# Designing a minibinder against a heme NO-binding domain

The target is a heme NO-binding domain-containing protein from Cellvibrionales.

Target sequence: MYGVINKSLRDMVVEQFGESKWQEVLLRSGVPDDSFLAMQSYDDDITYSLAQACADEMAIDLSDALRAFGVHWVENTVARQYESLLRAAGADMLGFLSNLNNLHDRISSTFLNYRPPNFKVEERNENNVDIFYVSERVGLTPFVEGLLHGLAQRFNQSMEILEIEPQAVDAGERTLFKVRMG

Starting binder sequence: QDAFDKFLEKLKEIFEKFEGSEDDMEDFLDAAEDAYDEFIESGGGEGEDELLLVLVMFILFYFI

Predicted complex (target, then binder):
């Protein structure tokens, strides 16, 4: 993951608990140096070690820590600087995710070293929606859960995740989110 | 669509300049937004919604 992800995780911990808590997280993680360059790619294990150490320091499950980070990522990346771009990219959250899905293959064919996550939206009725999340990365389902909540808030929409189902996939991660829009 | 594919190639070129640099994500996104504005001006506004979607995709997902 890029260093901006690790920097954002640090910023979340510092904002909520202070610099001394971040130093405890860093020590527990075994990561020797927090001098991350935003535009530099780092081993995913660095990010996972930091996230696990955050969870341990806060006495919560890794899934809870990743969910909070997903919300933080949207709130601090989108809401502060790019909310107008987000609203222009889709009339609502489900439209935005469907638009990403429609462009996924074209984006992936241009950026051969990276493939964005894919979201497939299937409406069951007026209020019940299935969102299929597919990624080359494993273990980010709780982060995506937080990201979906953050996106719903940015689109000023009510959303409840009723069920999270892992699905079979040869590589990476596939997750079904059963959602009620309301 | 030709404008969309050309914009994607431009973003790739910009990202490659920023890869491994000391610049912040905001510096890259500022350069990407400038390229978007240039494409809109030269393309007469064609594909504007699709180009905005690419910028938001970069903001949310590309760094993960």
């Amino acid at each position: 993951m890029y260093g901006v992800i690790n920097k954002s995780l640090r910023d979340m911990v510092v904002e909520q608990f202070g610099e001394s808590k971040w130093q405890e997280v860093l020590l527990r993680s075994g990561v020797p140096d927090d001098s991350f360059l935003a535009m530099q790619s780092y081993d995913d294990d660095i990010t996972y070690s930091l996230a696990q150490a955050c969870a341990d320091e806060m006495a919560i499950d890794l899934s809870d820590a990743l969910r909070a980070f997903g919300v933080h990522w949207v709130e601090n990346t989108v809401a502060r600087q790019y909310e107008s771009l987000l609203r222009a990219a889709g009339a609502d959250m489900l439209g935005f995710l469907s638009n990403l899905n429609n462009l996924h293959d074209r984006i992936s064919s241009t950026f051969l070293n990276y493939r964005p996550p894919n979201f497939k939206v299937e409406e069951r009725n007026e209020n019940n929606v299935d969102i299929f999340y597919v990624s080359e990365r494993v273990g980010l389902t709780p982060f995506v859960e937080g990201l979906l909540h953050g996106l719903a808030q940015r689109f000023n929409q009510s959303m409840e995740i009723l069920e999270i189902e892992p699905q079979a996939v040869d590589a990476g991660e596939r997750t079904l989110f059963k959602v009620r829009m309301g | 669509q030709d404008a969309f594919d050309k914009f994607l190639e431009k973003l790739k070129e910009i990202f490659e300049k920023f890869e491994g640099s000391e610049d912040d994500m905001e510096d890259f996104l500022d350069a990407a937004e400038d390229a978007y504005d240039e494409f809109i001006e030269s393309g007469g506004g064609e594909g504007e919604d699709e180009l905005l979607l690419v910028l938001v995709m970069f903001i949310l997902f590309y760094f993960i």

Every structure and every effect on binding described here comes from computation, not experiment.

## 1. Phe4Met and Gly20Gln

The binder is modified through Phe4Met and Gly20Gln, and its predicted affinity falls. In the first helix, Met4 keeps the old ring's contact with target Arg106 but loses Leu103. In the following loop, Gln20 lacks the backbone hydrogen bond that glycine makes with target Met39. Either loss could be responsible. The starting design remains the parent, the best design so far, from which each mutant is made.

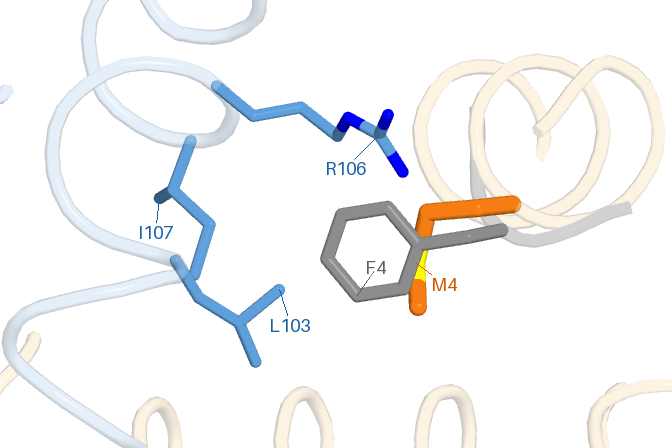
Phe4Met, with the old side chain in gray, the new one in orange, and target Leu103, Arg106 and Ile107 in blue. In every panel, a dashed line is a polar contact in that particular model; the text follows the consensus of the predictions, so the two can differ.

## 2. Glu9Gln and Met25Trp

The Glu9Gln/Met25Trp mutant's modelled grip is no tighter or looser than before. Binder position 9 only grazes target Thr110 with either side chain. In the second helix, Trp25 keeps methionine's contact with target Val4 and adds Met39 and Trp73, but the extra packing brings no evident net benefit. Neither replacement is kept.

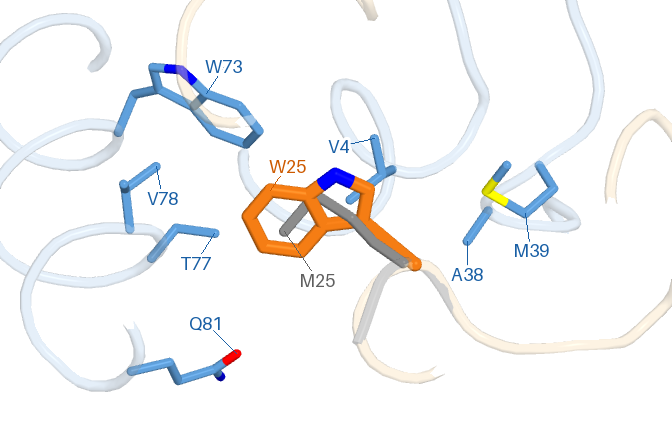
Met25Trp among target Val4, Met39, Trp73 and Thr77.

## 3. Phe15Met, Met25Tyr and Ile64Phe

A binder carrying Phe15Met, Met25Tyr and Ile64Phe is predicted to bind about as strongly as the parent. Met15 still lies against target Tyr2 and Met39, Tyr25 adds target Trp73, and the terminal Phe64 reaches further, to target Met1, Leu140 and Leu147. Contacts lost elsewhere, including binder Gln1's hydrogen bond to target Arg106, may offset these gains. The parent stands.

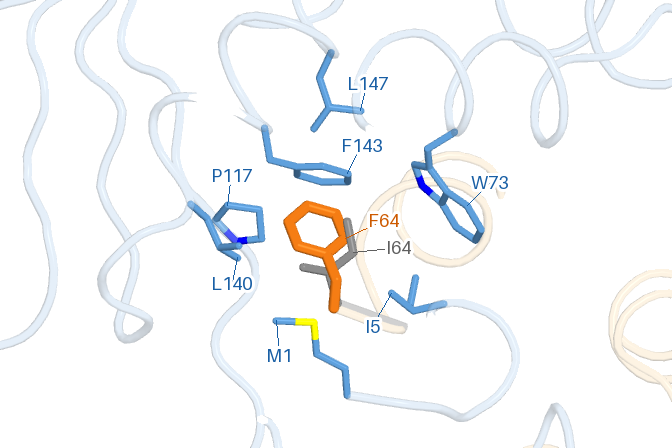
Ile64Phe with target Met1, Ile5, Leu140, Phe143 and Leu147.

## 4. Ser21Glu and Ile64Arg

With Ser21Glu and Ile64Arg in place, the binder is predicted to underperform the parent by a wide margin. The mutant cannot be placed reliably, so its contacts are unknown. In the parent, Ser21 is peripheral, whereas Ile64 rests against target Ile5 and Phe143. A charge in that hydrophobic site is the likelier cause, and both replacements are dropped.

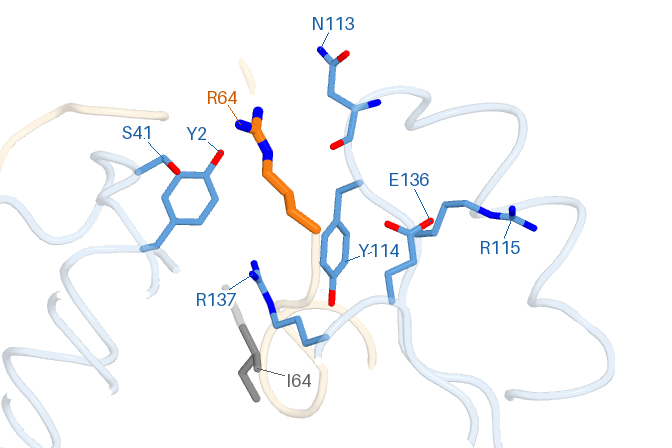
Ile64Arg laid onto the parent's pose, near target Tyr114, Arg115, Glu136 and Arg137.

## 5. Leu8Pro and Phe61Val

The computed interface for Leu8Pro with Phe61Val is far worse than the parent's. Again no trustworthy bound structure emerges. Proline probably disrupts the first helix, where Leu8 meets target Ile107 and Thr110. In the third helix, valine is presumably too short to replace Phe61 among target Leu100, Pro117, Phe119 and Leu147. Neither is kept.

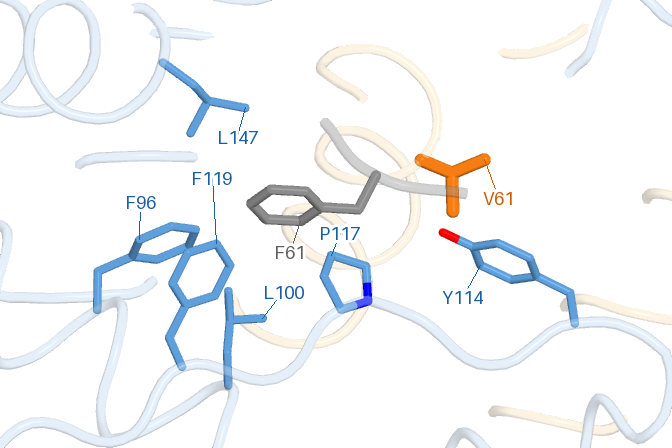
Phe61Val laid onto the parent's pose, with target Leu100, Pro117, Phe119 and Leu147.

## 6. Ile59Phe, Tyr62Phe and Phe63Leu

The binder is altered by Ile59Phe, Tyr62Phe and Phe63Leu, and its predicted affinity drops. It shifts on the target, and position 59 loses its packing against target Thr77 and Tyr82. In the terminal loop, position 62 lets go of target Phe111 and Tyr114, while position 63 gives up both its hydrophobic contacts and its backbone hydrogen bond with target Tyr2. No single replacement can be blamed, and the parent is retained.

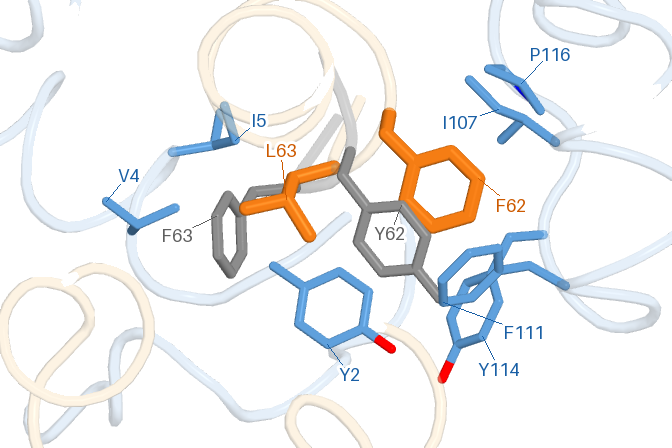
Phe63Leu and Tyr62Phe with target Tyr2, Val4, Ile5, Phe111 and Tyr114.

## 7. Gln1Arg, Met57Val and Phe61Ile

The Gln1Arg/Met57Val/Phe61Ile mutant's modelled grip is looser than the parent's. Arg1 puts a positive charge beside target Arg106, where glutamine makes a backbone hydrogen bond. Val57 loses target Pro116, and Ile61 keeps only target Pro117 of the old ring's partners. Repulsion and an underfilled pocket may both contribute, and the mutant is set aside.

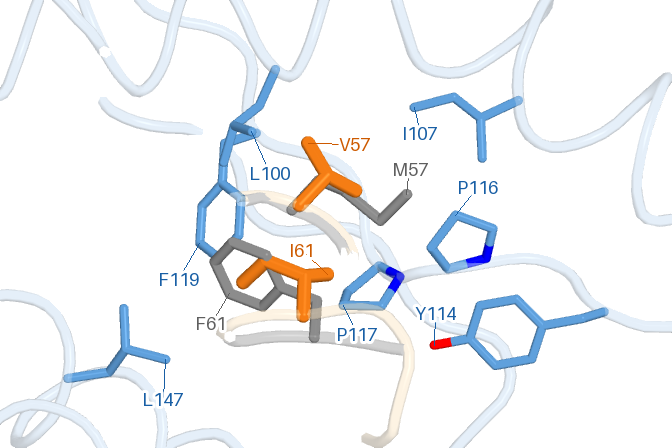
Phe61Ile and Met57Val with target Leu100, Pro116, Pro117 and Phe119.

## 8. Leu29Lys and Leu52Ala

A binder carrying Leu29Lys and Leu52Ala is predicted to bind more strongly than the parent. Lysine offers both a hydrocarbon stem and a polar tip: Lys29 still lies against target Tyr82 and adds a hydrogen bond to the backbone of target Thr77. Ala52 touches target Leu85 as well as Ala88, and binder Glu33 gains a hydrogen bond to target Tyr82. The credit cannot be divided, and this mutant becomes the parent.

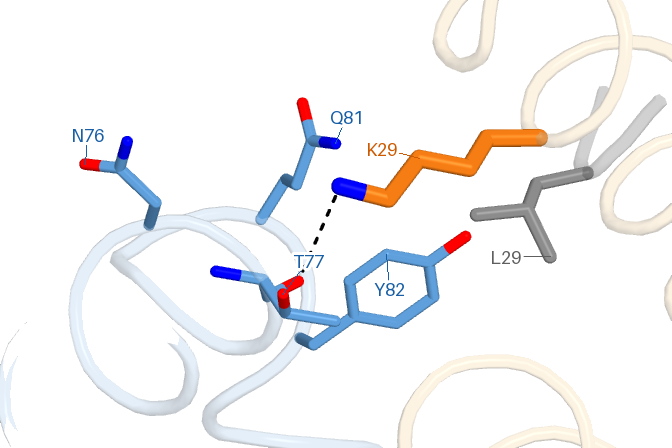
Leu29Lys beside target Thr77 and Tyr82.

## 9. Phe18Met, Ile59Pro and Tyr62His

With Phe18Met, Ile59Pro and Tyr62His in place, predicted binding falls far short of the parent's. Met18 preserves the contact with target Met39, but His62 loses target Phe111, and the new hydrogen bonds from binder Lys29 and Glu33 disappear. Pro59 still touches target Tyr82, yet lacks an amide hydrogen and may distort the third helix. None is kept.

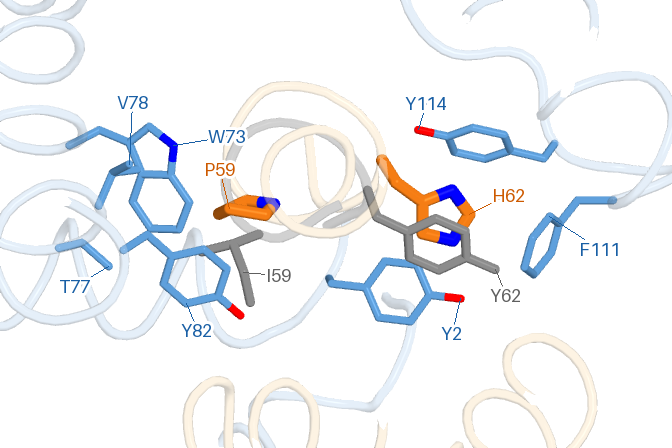
Ile59Pro and Tyr62His with target Trp73, Tyr82, Phe111 and Tyr114.

## 10. Gln1Asp and Met25Phe

The computed interface for Gln1Asp with Met25Phe is better than the parent's. Asp1 keeps the backbone hydrogen bond to target Arg106 and adds a salt bridge. Phe25 extends from target Val4 to Trp73 and Thr77. Since the Trp25 and Tyr25 mutants also reach target Trp73 without improving, that contact alone is an unlikely explanation. Both replacements pass into the new parent.

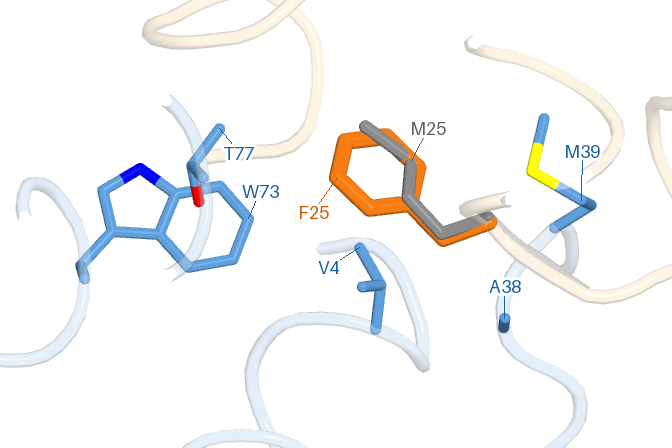
Met25Phe with target Val4, Trp73 and Thr77.

## 11. Met57Tyr and Ile59Phe

The binder is modified through Met57Tyr and Ile59Phe, and its predicted affinity holds steady. Tyr57 gives up target Ile107 but donates a hydrogen bond to the backbone of target Pro117, while Phe59 exchanges target Thr77 for Tyr82. The trades seem to balance, and the parent is unchanged.

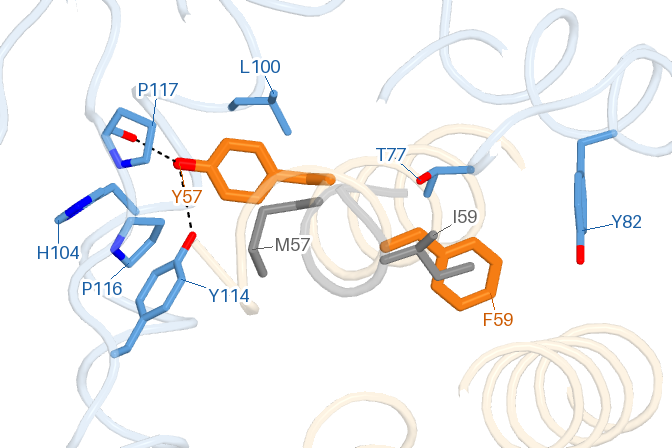
Met57Tyr and Ile59Phe with target Thr77, Tyr82, Leu100 and Pro117.

## 12. Glu50Phe and Val56Ile

The Glu50Phe/Val56Ile mutant's modelled grip is much looser than before. Phe50 hardly reaches target Leu103, against which glutamate rests. Ile56 keeps valine's partners, target Leu85, Leu86 and Phe96, while binder Ala52 loses target Ala89. The larger isoleucine may crowd a snug site, though the contacts do not explain so large a fall. Both are dropped.

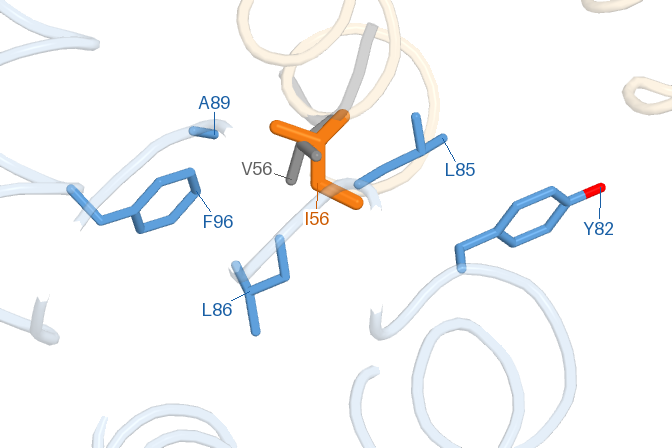
Val56Ile among target Leu85, Leu86, Ala89 and Phe96.

## 13. Phe18Thr and Gly20Ala

A binder carrying Phe18Thr and Gly20Ala is expected to bind more weakly than the parent. Thr18 still touches target Met39, but Ala20 loses the backbone hydrogen bond to it, and binder Glu19 leaves target Tyr2. Both mutants lacking Gly20 lose that backbone bond, which suggests that the loop needs glycine's conformational freedom. The parent stands.

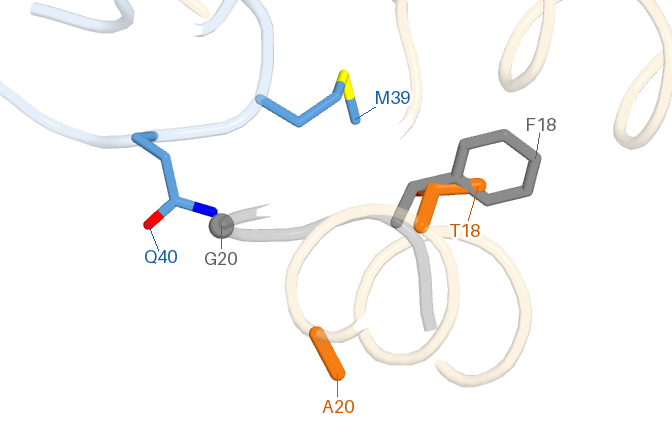
Phe18Thr and Gly20Ala beside target Met39 and Gln40.

## 14. Leu53Ala, Ile59Phe and Tyr62Phe

With Leu53Ala, Ile59Phe and Tyr62Phe in place, the binder is predicted to outbind the parent. Ala53 keeps target Ala89 and Phe96 but gives up Asn99, Leu100 and Leu103, while binder Val54 gains target Ile107. Perhaps the smaller side chain lets the helix settle, although no replacement is isolated. Phe59 moves from target Thr77 to Tyr82, and Phe62 keeps tyrosine's contacts.

All three enter the new parent. Because Ile59Phe and Tyr62Phe also occur in mutant 6, Phe63Leu now looks the likeliest cause of that decline.

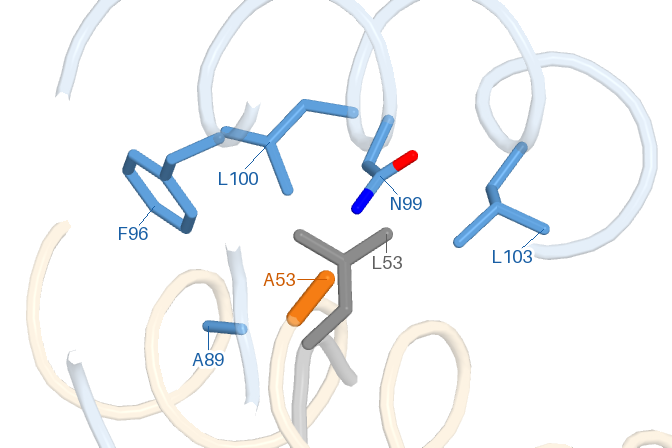
Leu53Ala with target Ala89, Phe96, Asn99, Leu100 and Leu103.

## 15. Glu26Trp and Glu33Gln

The computed interface for Glu26Trp with Glu33Gln is far worse than the parent's. Binder position 26 only skims the target with either side chain, and Gln33 draws back from target Tyr82. Removing negative charge from the second helix may matter, but these small contact changes leave the result unexplained. Both glutamates stay.

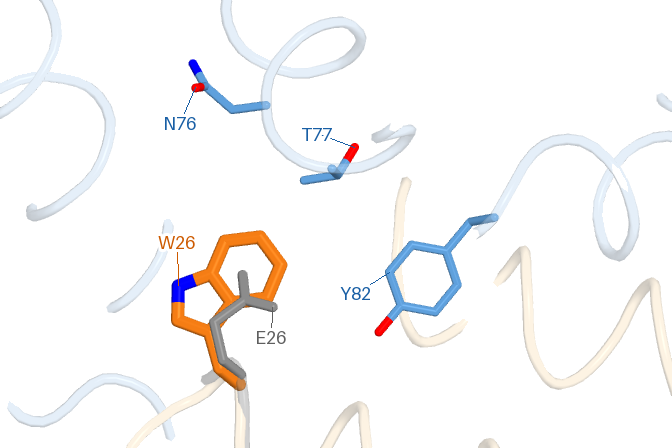
Glu26Trp near target Asn76, Thr77 and Tyr82.

## 16. Asp49Glu and Phe62Tyr

The binder is altered by Asp49Glu and Phe62Tyr, and its predicted affinity stays level. The longer Glu49 forms a hydrogen bond with target Asn99, which aspartate scarcely reaches. Tyr62 still lies against target Phe111 and Tyr114 but loses the backbone hydrogen bond to the latter. Gain and loss may cancel, and neither replacement is kept.

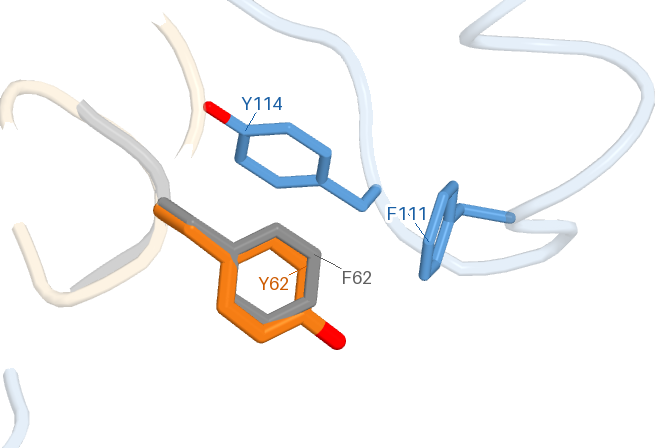
Phe62Tyr against target Phe111 and Tyr114.

## 17. Phe4Tyr and Phe63Tyr

The Phe4Tyr/Phe63Tyr mutant's modelled grip is far looser than the parent's. Tyr4 loses target Leu103, and binder Asp5 loses its salt bridge with target Arg106. Tyr63 gains target Ile5 and Trp73, but binder Phe25 loses the latter. Each replacement adds only a hydroxyl group, which is plausibly costly in hydrophobic surroundings. Both phenylalanines stay.

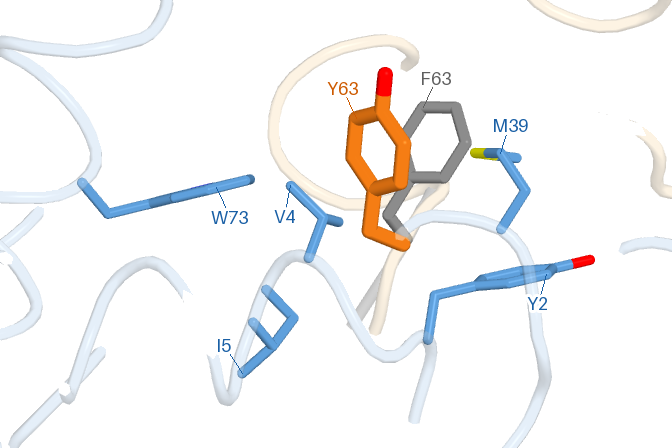
Phe63Tyr among target Tyr2, Val4, Ile5, Met39 and Trp73.

## 18. Phe15Lys, Ala52Ser and Phe62Met

A binder carrying Phe15Lys, Ala52Ser and Phe62Met is predicted to bind about as strongly as the parent. Lys15 trades packing against target Tyr2 and Met39 for a hydrogen bond to that tyrosine. Ser52 keeps target Ala88 and Ala89, and Met62 still covers target Phe111 and Tyr114, though without the backbone hydrogen bond. The replacements seem tolerated but are not adopted.

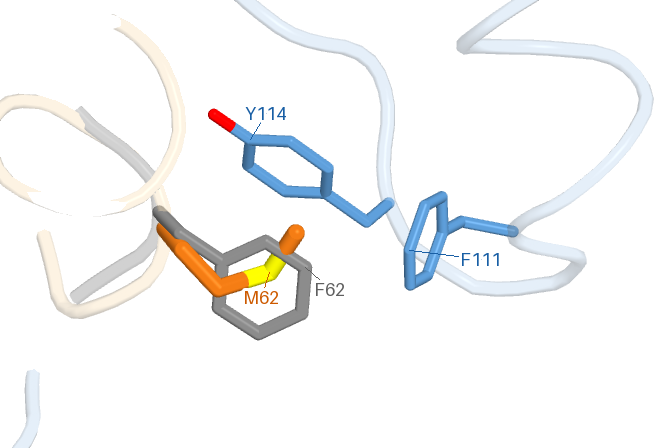
Phe62Met against target Phe111 and Tyr114.

## What the target wants from a binder

The best design overall is mutant 14, which is predicted to bind far better than the starting design. It carries Gln1Asp, Met25Phe, Leu29Lys, Leu52Ala, Leu53Ala, Ile59Phe and Tyr62Phe.

Final binder sequence: DDAFDKFLEKLKEIFEKFEGSEDDFEDFKDAAEDAYDEFIESGGGEGEDELAAVLVMFFLFFFI

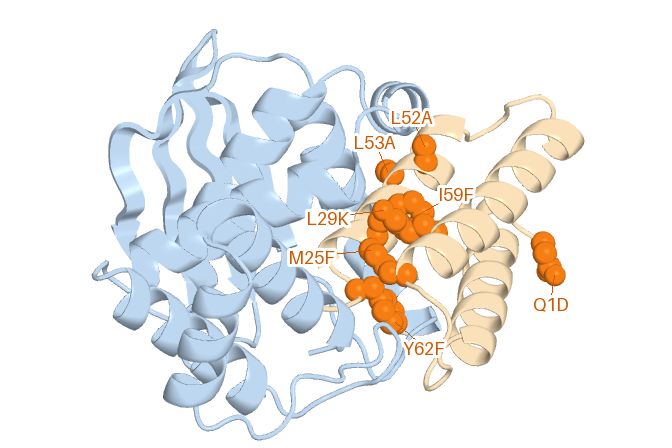
The final complex, with the target in pale blue, the binder in pale orange, and side chains that differ from the start as orange spheres.

Because every mutant combines replacements, preferences at single positions are inferences. The predictions favor a hydrophobic third helix and terminal loop as the core of the interface. Val56 fits against target Leu85, Leu86 and Phe96; Phe61 reaches target Pro117, Phe119 and Leu147; Phe63 covers target Tyr2, Val4 and Met39; and Ile64 meets target Ile5 and Phe143. Small residues suit binder positions 52 and 53, opposite target Ala88 and Ala89. There is latitude elsewhere: methionine or tyrosine at 57, isoleucine or phenylalanine at 59 and 64, and phenylalanine, tyrosine or methionine at 62.

Around this core, the predictions favor Gly20 for its backbone bond to target Met39, Phe25 and Lys29 near target Thr77, and Phe4 against target Leu103. Acidic residues suit the neighborhood of target Arg106, although in the final design it is Asp5, not Asp1, that holds a salt bridge.

The predictions disfavor prolines in the helices, smaller side chains at binder positions 61 and 63, and arginine at either terminus. They also argue against the paired changes that add hydroxyls at 4 and 63, add bulk at 50 and 56, or remove the glutamates at 26 and 33. Overall, they reward side chains matched to their sites in size and polarity more than they reward added contact.